The target was a transferase from Campylobacter, and the sequence shown may be only one domain of it.

Target: MCPFVTINANSNIGDFVLCNIYSSIAHGCKVGEGSILSPYATLNGNSSIGKNCFLATRVSLLPCVNLEDNCIVSAGSIISKTTRPINLFFIKI

Starting binder: SAKERKKVKKYKKMMINMAGLIEAHNAALAAEKGSDEIKALVAETKDLKAKIKKAKPKTLKDIMELLQEMAAVIDEIFAKLEEILN

Predicted complex (target, then binder):
Amino acid sequence: MCPFVTINANSNIGDFVLCNIYSSIAHGCKVGEGSILSPYATLNGNSSIGKNCFLATRVSLLPCVNLEDNCIVSAGSIISKTTRPINLFFIKI
Amino acid sequence: SAKERKKVKKYKKMMINMAGLIEAHNAALAAEKGSDEIKALVAETKDLKAKIKKAKPKTLKDIMELLQEMAAVIDEIFAKLEEILN
Repeated sequence: MCPFVTINANSNIGDFVLCNIYSSIAHGCKVGEGSILSPYATLNGNSSIGKNCFLATRVSLLPCVNLEDNCIVSAGSIISKTTRPINLFFIKI
Repeated sequence: SAKERKKVKKYKKMMINMAGLIEAHNAALAAEKGSDEIKALVAETKDLKAKIKKAKPKTLKDIMELLQEMAAVIDEIFAKLEEILN
């Protein structure tokens, strides 16, 4: 766990998870085994990601958003919908 | 210990899987955009994946250090992708 990482109550963090500097995990979140939160990545209340996911720099999951296993999310994305199993997310920039 | 080495092998496979997913995404994007710059990032991702496969971590500390190295390289790749696409 890197410095300046915030993990709030009732969150379940799997093994082999890397939360990089300034990432945050709000209350009631779940993070699957082997997933990576890059700097400034944020899980908002009651959101989750599955196993082996990569959230690039400044990705935000809005409250109650749930990503499946093996999701790759591009830098700066704001994810507002729970999605079916897909491998990659990014917003058009 | 045996448990530790089993975990290390498992985690290495997960890291290779992640690098493979990113490689596939970048390759598809390179083809869509017809971009030599994105093709170079595909090559960087392939090199990362090969480096992870070649690594021989033995402890949880070793695999965590390798994970941090992989994460840093991937962050750079996504930063470069953002620059190219904007």

Everything below is computed: the structures are predictions, and each change was judged by how well its predicted interface held up, not by an experiment.

Trial 1 put leucine in place of His25, near the far end of the binder's first helix, where the histidine had rested against the target's Leu88 and Phe90. The change was strongly disfavored by the calculation, and the starting design remained the incumbent. The prediction did not settle on a dependable placement for the variant, so there were no new contacts to read. Leucine is no obvious misfit beside greasy neighbors, and the contacts do not explain the result.

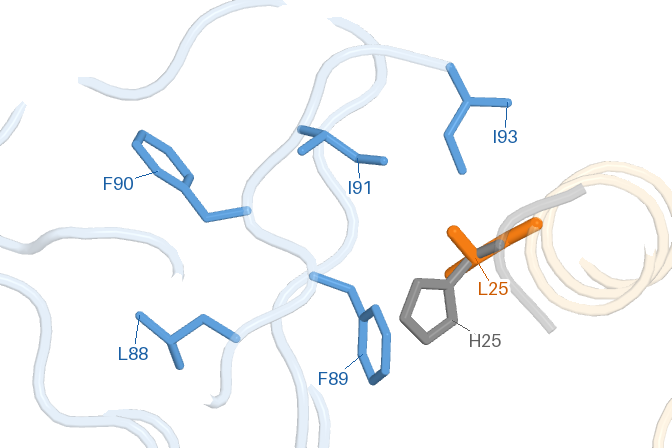
Close-up of leucine in place of His25, with the old side chain gray, the new one orange and the target's Leu88, Phe89, Phe90, Ile91 and Ile93 blue. Only one of the repeated predictions is pictured each time, with dashes for its possible hydrogen bonds; the text follows the consensus of the predictions, so the two can differ.

Trial 2 made three changes: aspartate in place of Tyr11, leucine in place of Met15 and methionine in place of Leu67. Tyr11 and Met15, on the first helix, both lay against the target's Phe16, and Tyr11 also touched its Glu33. Leu67, on the third helix, covered Phe16, Leu18 and Ile36. The set was strongly disfavored, and the incumbent stood. Again no reliable placement emerged. Losing the tyrosine ring beside Phe16 may have hurt, since aspartate is small and charged, but the three changes cannot be separated.

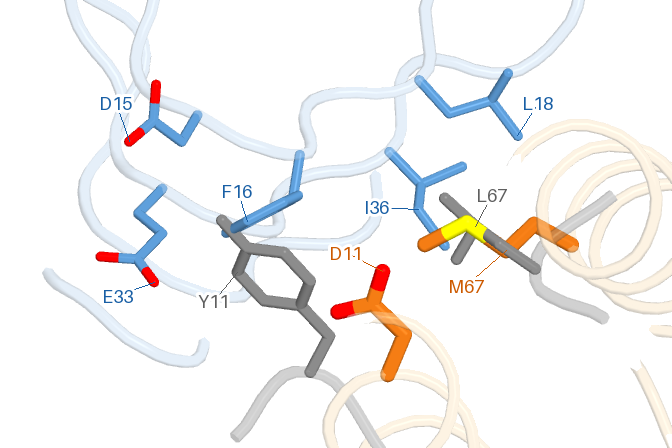
Close-up of methionine in place of Leu67 and aspartate in place of Tyr11, with the target's Asp15, Phe16, Leu18, Glu33 and Ile36.

Trial 3 put phenylalanine in place of Ile63, which sits early in the third helix and touched the target's Phe16. The calculation strongly disfavored it, so the incumbent was kept. The new ring still met Phe16, and Leu60 joined it there, while Tyr11 gained a hydrogen bond to the target's Glu33. In exchange, Met15 and Leu67 both lost their contact with Phe16, and His25 lost Leu88. The likely reason is size: the larger ring seems to have displaced neighbors that shared the same target residue.

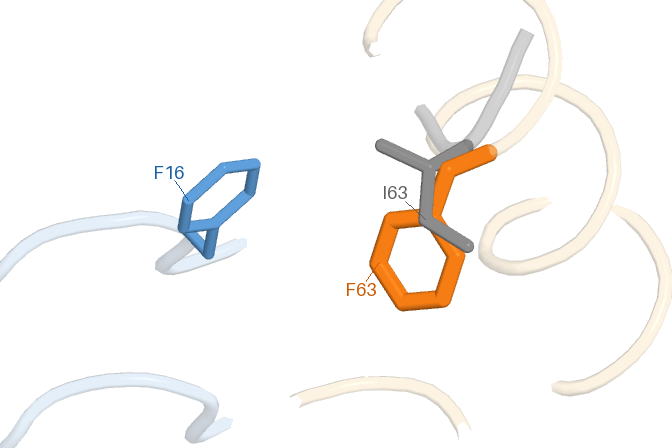
Close-up of phenylalanine in place of Ile63, with the target's Phe16.

Trial 4 combined asparagine in place of Tyr11, threonine in place of Ile74 and leucine in place of Phe78. Tyr11 touched the target's Phe16 and Glu33; Ile74, on the third helix, touched Phe54; and Phe78, one turn further along, reached Phe54, Ile72 and Ser74. The combination was strongly disfavored, leaving the incumbent in place. The binder shifted on the target. Asn11 kept Phe16 but not Glu33, Thr74 kept Phe54, and Leu78 lost Ser74. Asp75 picked up hydrogen bonds to Thr57, and His25 moved from Leu88 and Phe90 to Phe89. Two aromatic rings were lost at once, which probably weakened the greasy contacts, though no single change can be blamed.

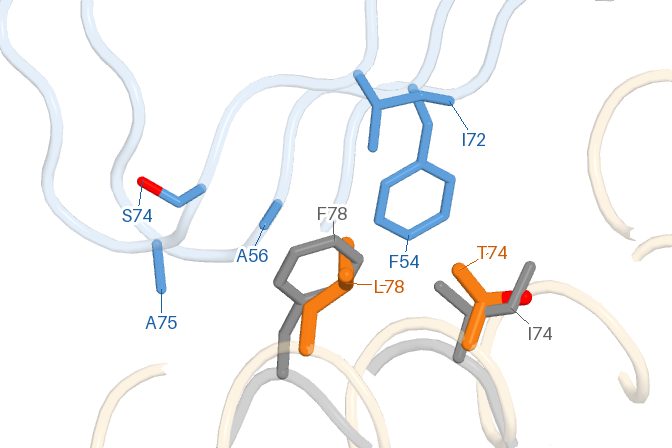
Close-up of leucine in place of Phe78 and threonine in place of Ile74, with the target's Phe54, Ala56, Ile72, Ser74 and Ala75.

Trial 5 put leucine in place of Ile74, the residue facing the target's Phe54. This change was favored by the calculation, and the design carrying Leu74 became the incumbent. Leu74 met the same Phe54. Elsewhere, Met14 gained contact with Gly34 and Glu82 with Ala75, while Gln68 lost Leu18. Leucine and isoleucine are equally greasy and equal in size, so a difference in shape may matter here, but the contacts alone do not account for the gain.

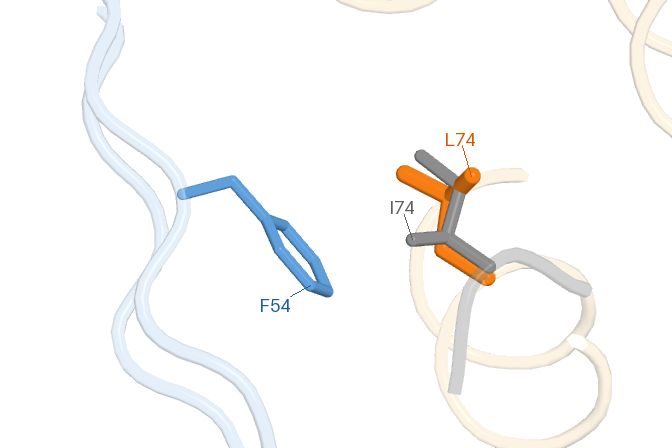
Close-up of leucine in place of Ile74, with the target's Phe54.

Trial 6 changed three positions: lysine in place of Leu21, leucine in place of His25 and lysine in place of Leu67. Leu21, midway along the first helix, touched the target's Asn70 and Ile72; His25 touched Leu88; and Leu67 covered Phe16, Leu18 and Ile36. The set was favored, and all three changes were carried into the new incumbent. Lys67 still lay along Phe16, Leu18 and Ile36, and its side chain added hydrogen bonds to the backbone of Phe16 and Gly34. Lys21 kept Asn70 but gave up Ile72, which Leu25 now touched along with Phe89. Leu29 reached Ile91, while Asn17 lost its hydrogen bonds to Asn52 and Asn70. A plausible reason is that Lys67 joins a greasy stem to a polar tip, but the credit belongs to the set.

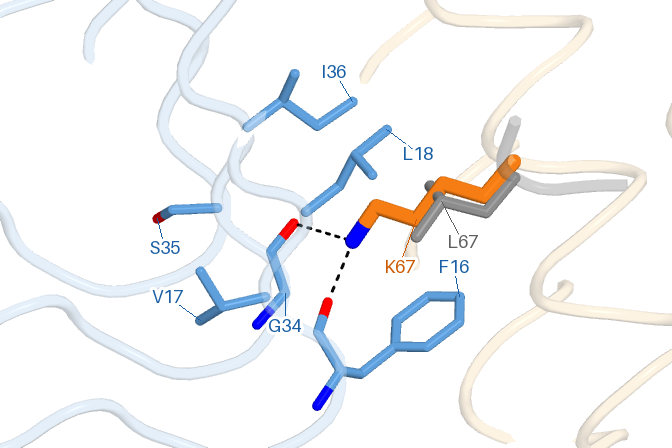
Close-up of lysine in place of Leu67, with the target's Phe16, Val17, Leu18, Gly34, Ser35 and Ile36.

Trial 7 put lysine in place of Ile22, lysine in place of Asp75 and alanine in place of Glu82. Ile22, on the first helix, touched the target's Phe54 and Ile72. On the third helix, Asp75 made a hydrogen bond to Ser38, and Glu82 formed a salt bridge with Lys92. The trio was strongly disfavored, and the incumbent was unchanged. Lys22 kept only a faint contact with Ile72, Lys75 lay on Pro39 instead of bonding to Ser38, and Ala82 reached nothing steadily. A charge among greasy residues at position 22 and a lost salt bridge at 82 are both likely costs, and the trial does not weigh them.

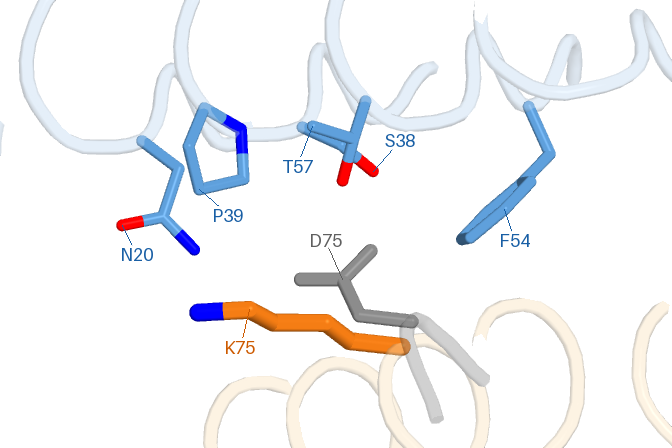
Close-up of lysine in place of Asp75, with the target's Asn20, Ser38, Pro39, Phe54 and Thr57.

Trial 8 tested tryptophan in place of Lys67, the side chain that bonded to the backbone of the target's Phe16 and Gly34 while lying against Phe16, Leu18 and Ile36. It was strongly disfavored by the calculation, so Lys67 stayed. Trp67 covered the same three residues and Gly34 too, and Asn17 regained hydrogen bonds to Asn52 and Asn70, yet both of the lysine's hydrogen bonds were gone. As this was a single change, it suggests that broad greasy contact here does not make up for the lost polar ones.

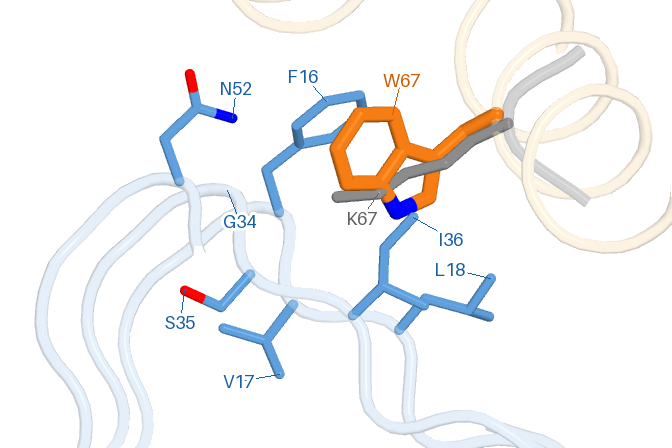
Close-up of tryptophan in place of Lys67, with the target's Phe16, Val17, Leu18, Gly34, Ser35, Ile36 and Asn52.

Trial 9 brought arginine in place of Met14, lysine in place of Leu29 and glycine in place of Leu74. Met14, on the first helix, touched the target's Glu33 and Asn52, and its backbone made a hydrogen bond to Asn52. Leu29, near that helix's end, touched Ile91, and Leu74 touched Phe54. Together the changes were disfavored, and the incumbent held. Arg14 formed a salt bridge with Glu33 but lost the backbone bond to Asn52, Lys29 found no steady partner, and Gly74 left little against Phe54. One new salt bridge probably could not offset the greasy contact lost at the other two positions.

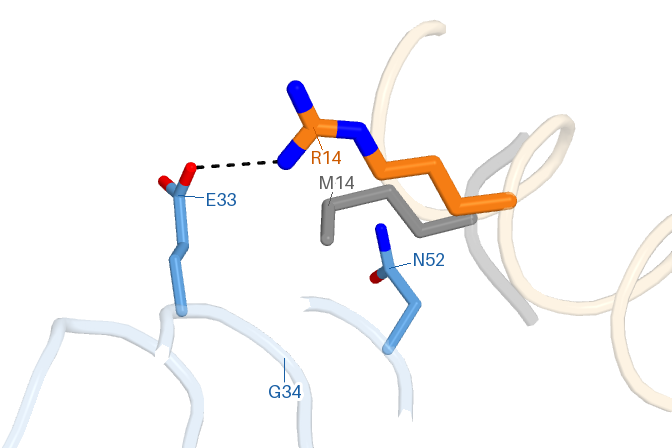
Close-up of arginine in place of Met14, with the target's Glu33, Gly34 and Asn52.

Trial 10 put glutamate in place of Lys10, valine in place of Ile63 and lysine in place of Asp75. Lys10, on the first helix, held a salt bridge with the target's Glu33, Ile63 touched Phe16, and Asp75 bonded to Ser38. The calculation neither favored nor disfavored the set, and the incumbent was retained. Glu10 touched nothing steadily, as expected of a negative charge near Glu33. Val63 kept Phe16, and Lys75 again lay on Pro39. Glu82 exchanged its salt bridge with Lys92 for one with Arg58 and also touched Ala75. That exchange may have softened the losses, but the contacts do not settle it.

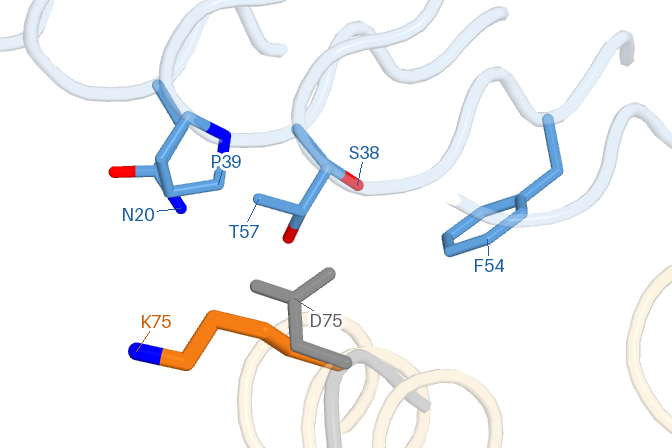
Close-up of lysine in place of Asp75, with the target's Asn20, Ser38, Pro39, Phe54 and Thr57.

Trial 11 joined histidine in place of Met18, aspartate in place of Lys21 and tryptophan in place of Lys67. Met18, central on the first helix, touched the target's Ile36, Asn52 and Phe54; Lys21 touched Asn70; and Lys67 had its contacts and hydrogen bonds around Phe16 and Gly34. The set was strongly disfavored, and the incumbent carried on. No trustworthy placement came out, so nothing can be said of new contacts. Tryptophan at 67 had already been strongly disfavored alone, so it probably contributed here; the share of the other two is unknown.

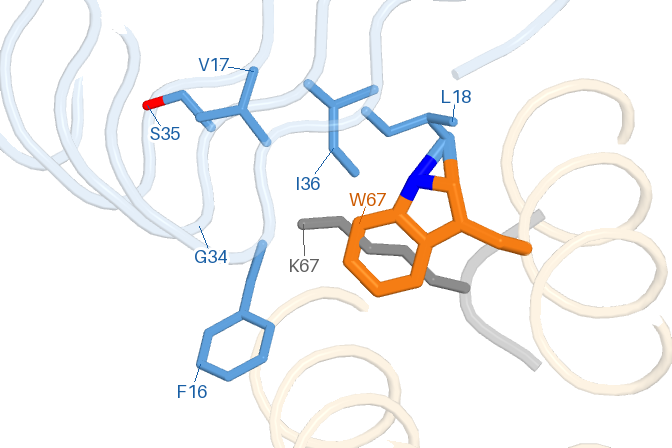
Close-up of tryptophan in place of Lys67, with the target's Phe16, Val17, Leu18, Gly34, Ser35 and Ile36.

Trial 12 put histidine in place of Asn17, a first-helix residue with only slight contact to the target's Asn52 and Asn70. The change was neither favored nor disfavored, and Asn17 was kept. His17 made the same slight contacts, and Leu29 lost its touch on Ile91. Exchanging one polar side chain for another at a lightly used position seems to matter little.

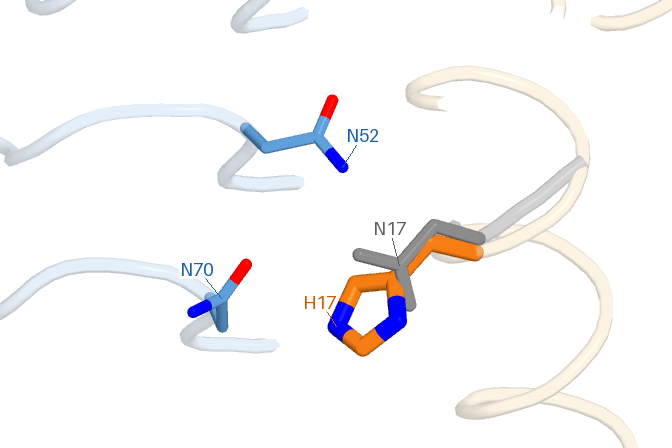
Close-up of histidine in place of Asn17, with the target's Asn52 and Asn70.

Trial 13 placed valine in place of Leu25, which touched the target's Ile72 and Phe89. The calculation saw no real difference, and the incumbent kept its leucine. Val25 held on to Phe89 but lost Ile72, and Phe78 lost its own contact with Phe89. Valine is shorter than leucine but just as greasy in character, which may be why so little changed.

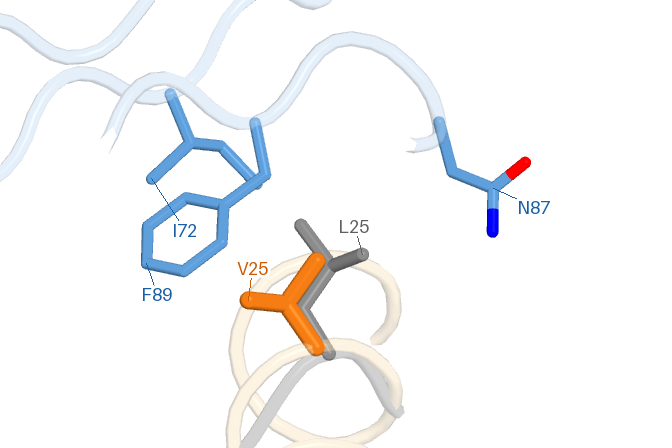
Close-up of valine in place of Leu25, with the target's Ile72, Asn87 and Phe89.

Trial 14 made three changes: tyrosine in place of Asn17, aspartate in place of Leu25 and phenylalanine in place of Ile63. Asn17 grazed the target's Asn52 and Asn70, Leu25 touched Ile72 and Phe89, and Ile63 touched Phe16. The set was disfavored, and the incumbent remained. Tyr17 settled against Asn70, Asp25 kept Phe89 but not Ile72, and Phe63 still met Phe16, while Leu29 lost Ile91. A negative charge at 25, among greasy target residues, is a likely cost, though it was not tested alone.

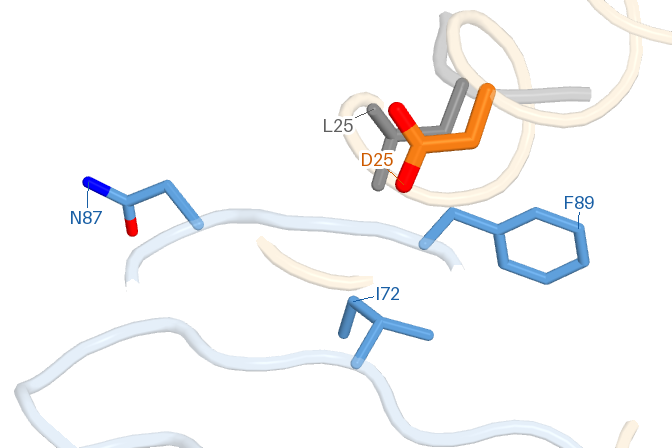
Close-up of aspartate in place of Leu25, with the target's Ile72, Asn87 and Phe89.

Trial 15 put valine in place of Asn17, lysine in place of Met70 and glutamate in place of Ala71. Asn17 had its light contacts with the target's Asn52 and Asn70. On the third helix, Met70 brushed Ile36, and Ala71 sat squarely against it. The trio was strongly disfavored, and the incumbent stayed. The prediction gave no dependable placement. Bringing two charged side chains near Ile36 is the likeliest trouble, but the changes were not separated.

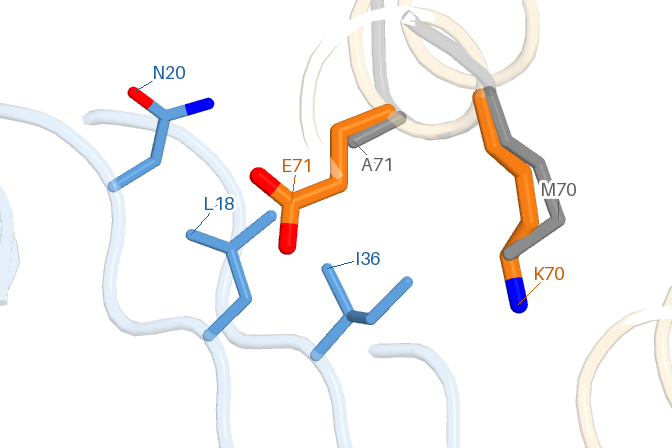
Close-up of glutamate in place of Ala71 and lysine in place of Met70, laid onto the earlier design's pose, with the target's Leu18, Asn20 and Ile36.

Trial 16 tested lysine in place of Tyr11, whose ring lay against the target's Phe16. It was strongly disfavored, and the tyrosine was retained. No placement could be relied on. A positive charge might have been expected to suit nearby Glu33, so the result suggests that the aromatic ring beside Phe16 is what counts.

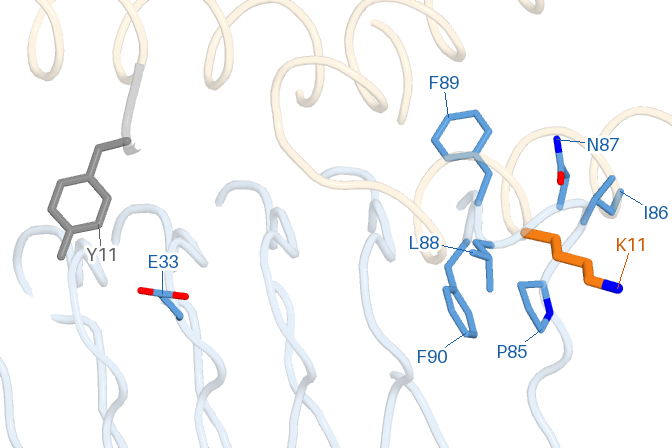
Close-up of lysine in place of Tyr11, laid onto the earlier design's pose, with the target's Glu33, Pro85, Ile86, Asn87, Leu88, Phe89 and Phe90.

Trial 17 combined tyrosine in place of Met18, alanine in place of Leu29 and asparagine in place of Phe78. Met18 touched the target's Ile36, Asn52 and Phe54; Leu29 touched Ile91; and Phe78 spanned Phe54, Ala56, Ile72, Ser74 and Phe89. The calculation strongly disfavored the set, and the incumbent was unaltered. Tyr18 kept only Phe54, Ala29 had no steady contact, and Asn78 left faint ones. Met14 also lost Asn52, including its backbone hydrogen bond, and Lys21 lost Asn70. Replacing a large greasy ring with a small polar group at 78 probably cost much, though its share is not isolated.

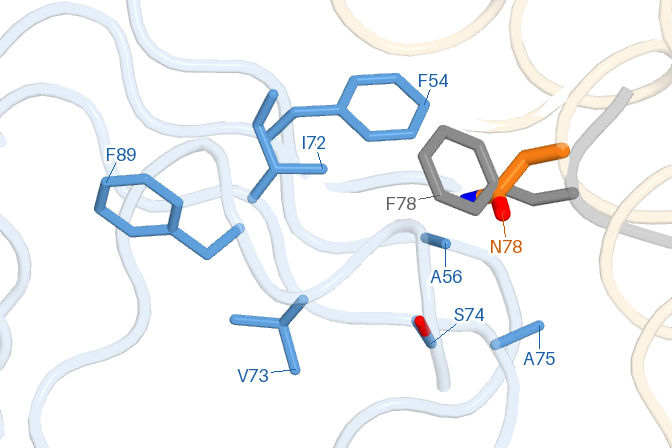
Close-up of asparagine in place of Phe78, with the target's Phe54, Ala56, Ile72, Val73, Ser74, Ala75 and Phe89.

Trial 18 returned to phenylalanine in place of Ile63, now in the later incumbent, where the isoleucine still touched the target's Phe16. The change was disfavored, less severely than in the starting design, and Ile63 stayed. Phe63 met Phe16, and Lys7 gained a salt bridge with Asp15, but Glu82 lost its salt bridge with Lys92. The larger ring again appears to fit less well than isoleucine, even with its target contact intact.

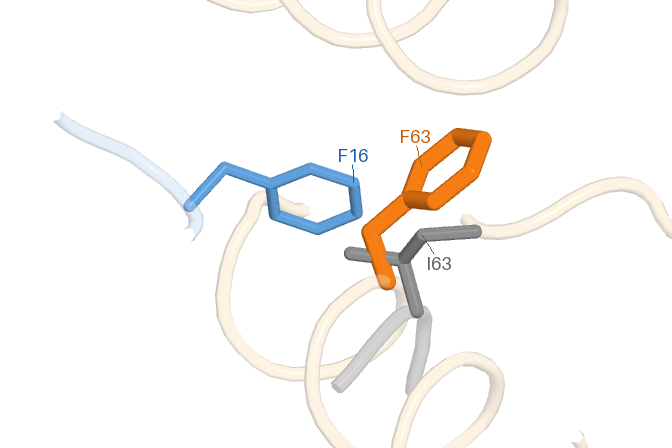
Close-up of phenylalanine in place of Ile63, with the target's Phe16.

Trial 19 put histidine in place of Met18, the first-helix residue set against the target's Ile36, Asn52 and Phe54. It was strongly disfavored, and the incumbent kept its methionine. His18 held all three contacts and added hydrogen bonds to Asn52, both to its side chain and to its backbone. Met14, however, lost its contact with Asn52 and its backbone hydrogen bond there, and Phe78 lost Ser74. The polar histidine may have gained Asn52 at its neighbor's expense.

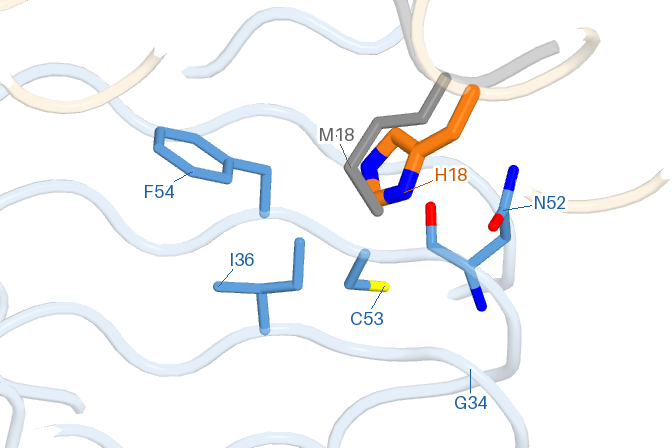
Close-up of histidine in place of Met18, with the target's Gly34, Ile36, Asn52, Cys53 and Phe54.

The overall best was therefore the incumbent from trial 6, which was favored over the starting design and differs from it by Lys21, Leu25, Lys67 and Leu74.

Final binder: SAKERKKVKKYKKMMINMAGKIEALNAALAAEKGSDEIKALVAETKDLKAKIKKAKPKTLKDIMELKQEMAAVLDEIFAKLEEILN

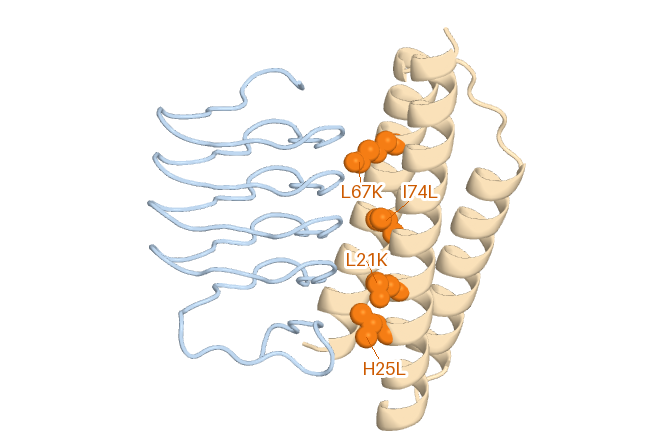
The whole final complex, with the target pale blue, the binder pale orange and the side chains that differ from the start shown as orange spheres.

Taken together, the predictions favor a binder that lays two helices over a largely greasy surface and places a few polar groups at its edges. Around the target's Phe16, they favor tyrosine at 11, where every replacement was in a strongly disfavored design and lysine failed alone, and isoleucine at 63, where phenylalanine was disfavored twice alone. Valine at 63 was tolerated within a neutral set. Position 67 suits a long side chain with a charged tip: lysine touches Phe16, Leu18 and Ile36 and bonds to the backbone, while tryptophan was strongly disfavored alone.

Around the target's Phe54 and Ile72, the predictions favor methionine at 18, leucine at 74 and, less certainly because they were changed only in sets, isoleucine at 22 and phenylalanine at 78. At 25, leucine and valine scored alike in the later design, although leucine had failed alone in the starting one, so its value depends on its surroundings.

Among the polar contacts, Met14's backbone bond to Asn52 is worth protecting, since it was absent in several disfavored designs. Glu82 facing Lys92 looks useful but was never isolated, and the salt bridge from Lys10 to Glu33 was lost in a neutral set, so it may be dispensable. Position 17 accepts asparagine or histidine equally. What the predictions advise against is bulk at 63 or 67, loss of the ring at 11 and, more tentatively, charge at 22, 25 or 71, where the side chain faces greasy target residues.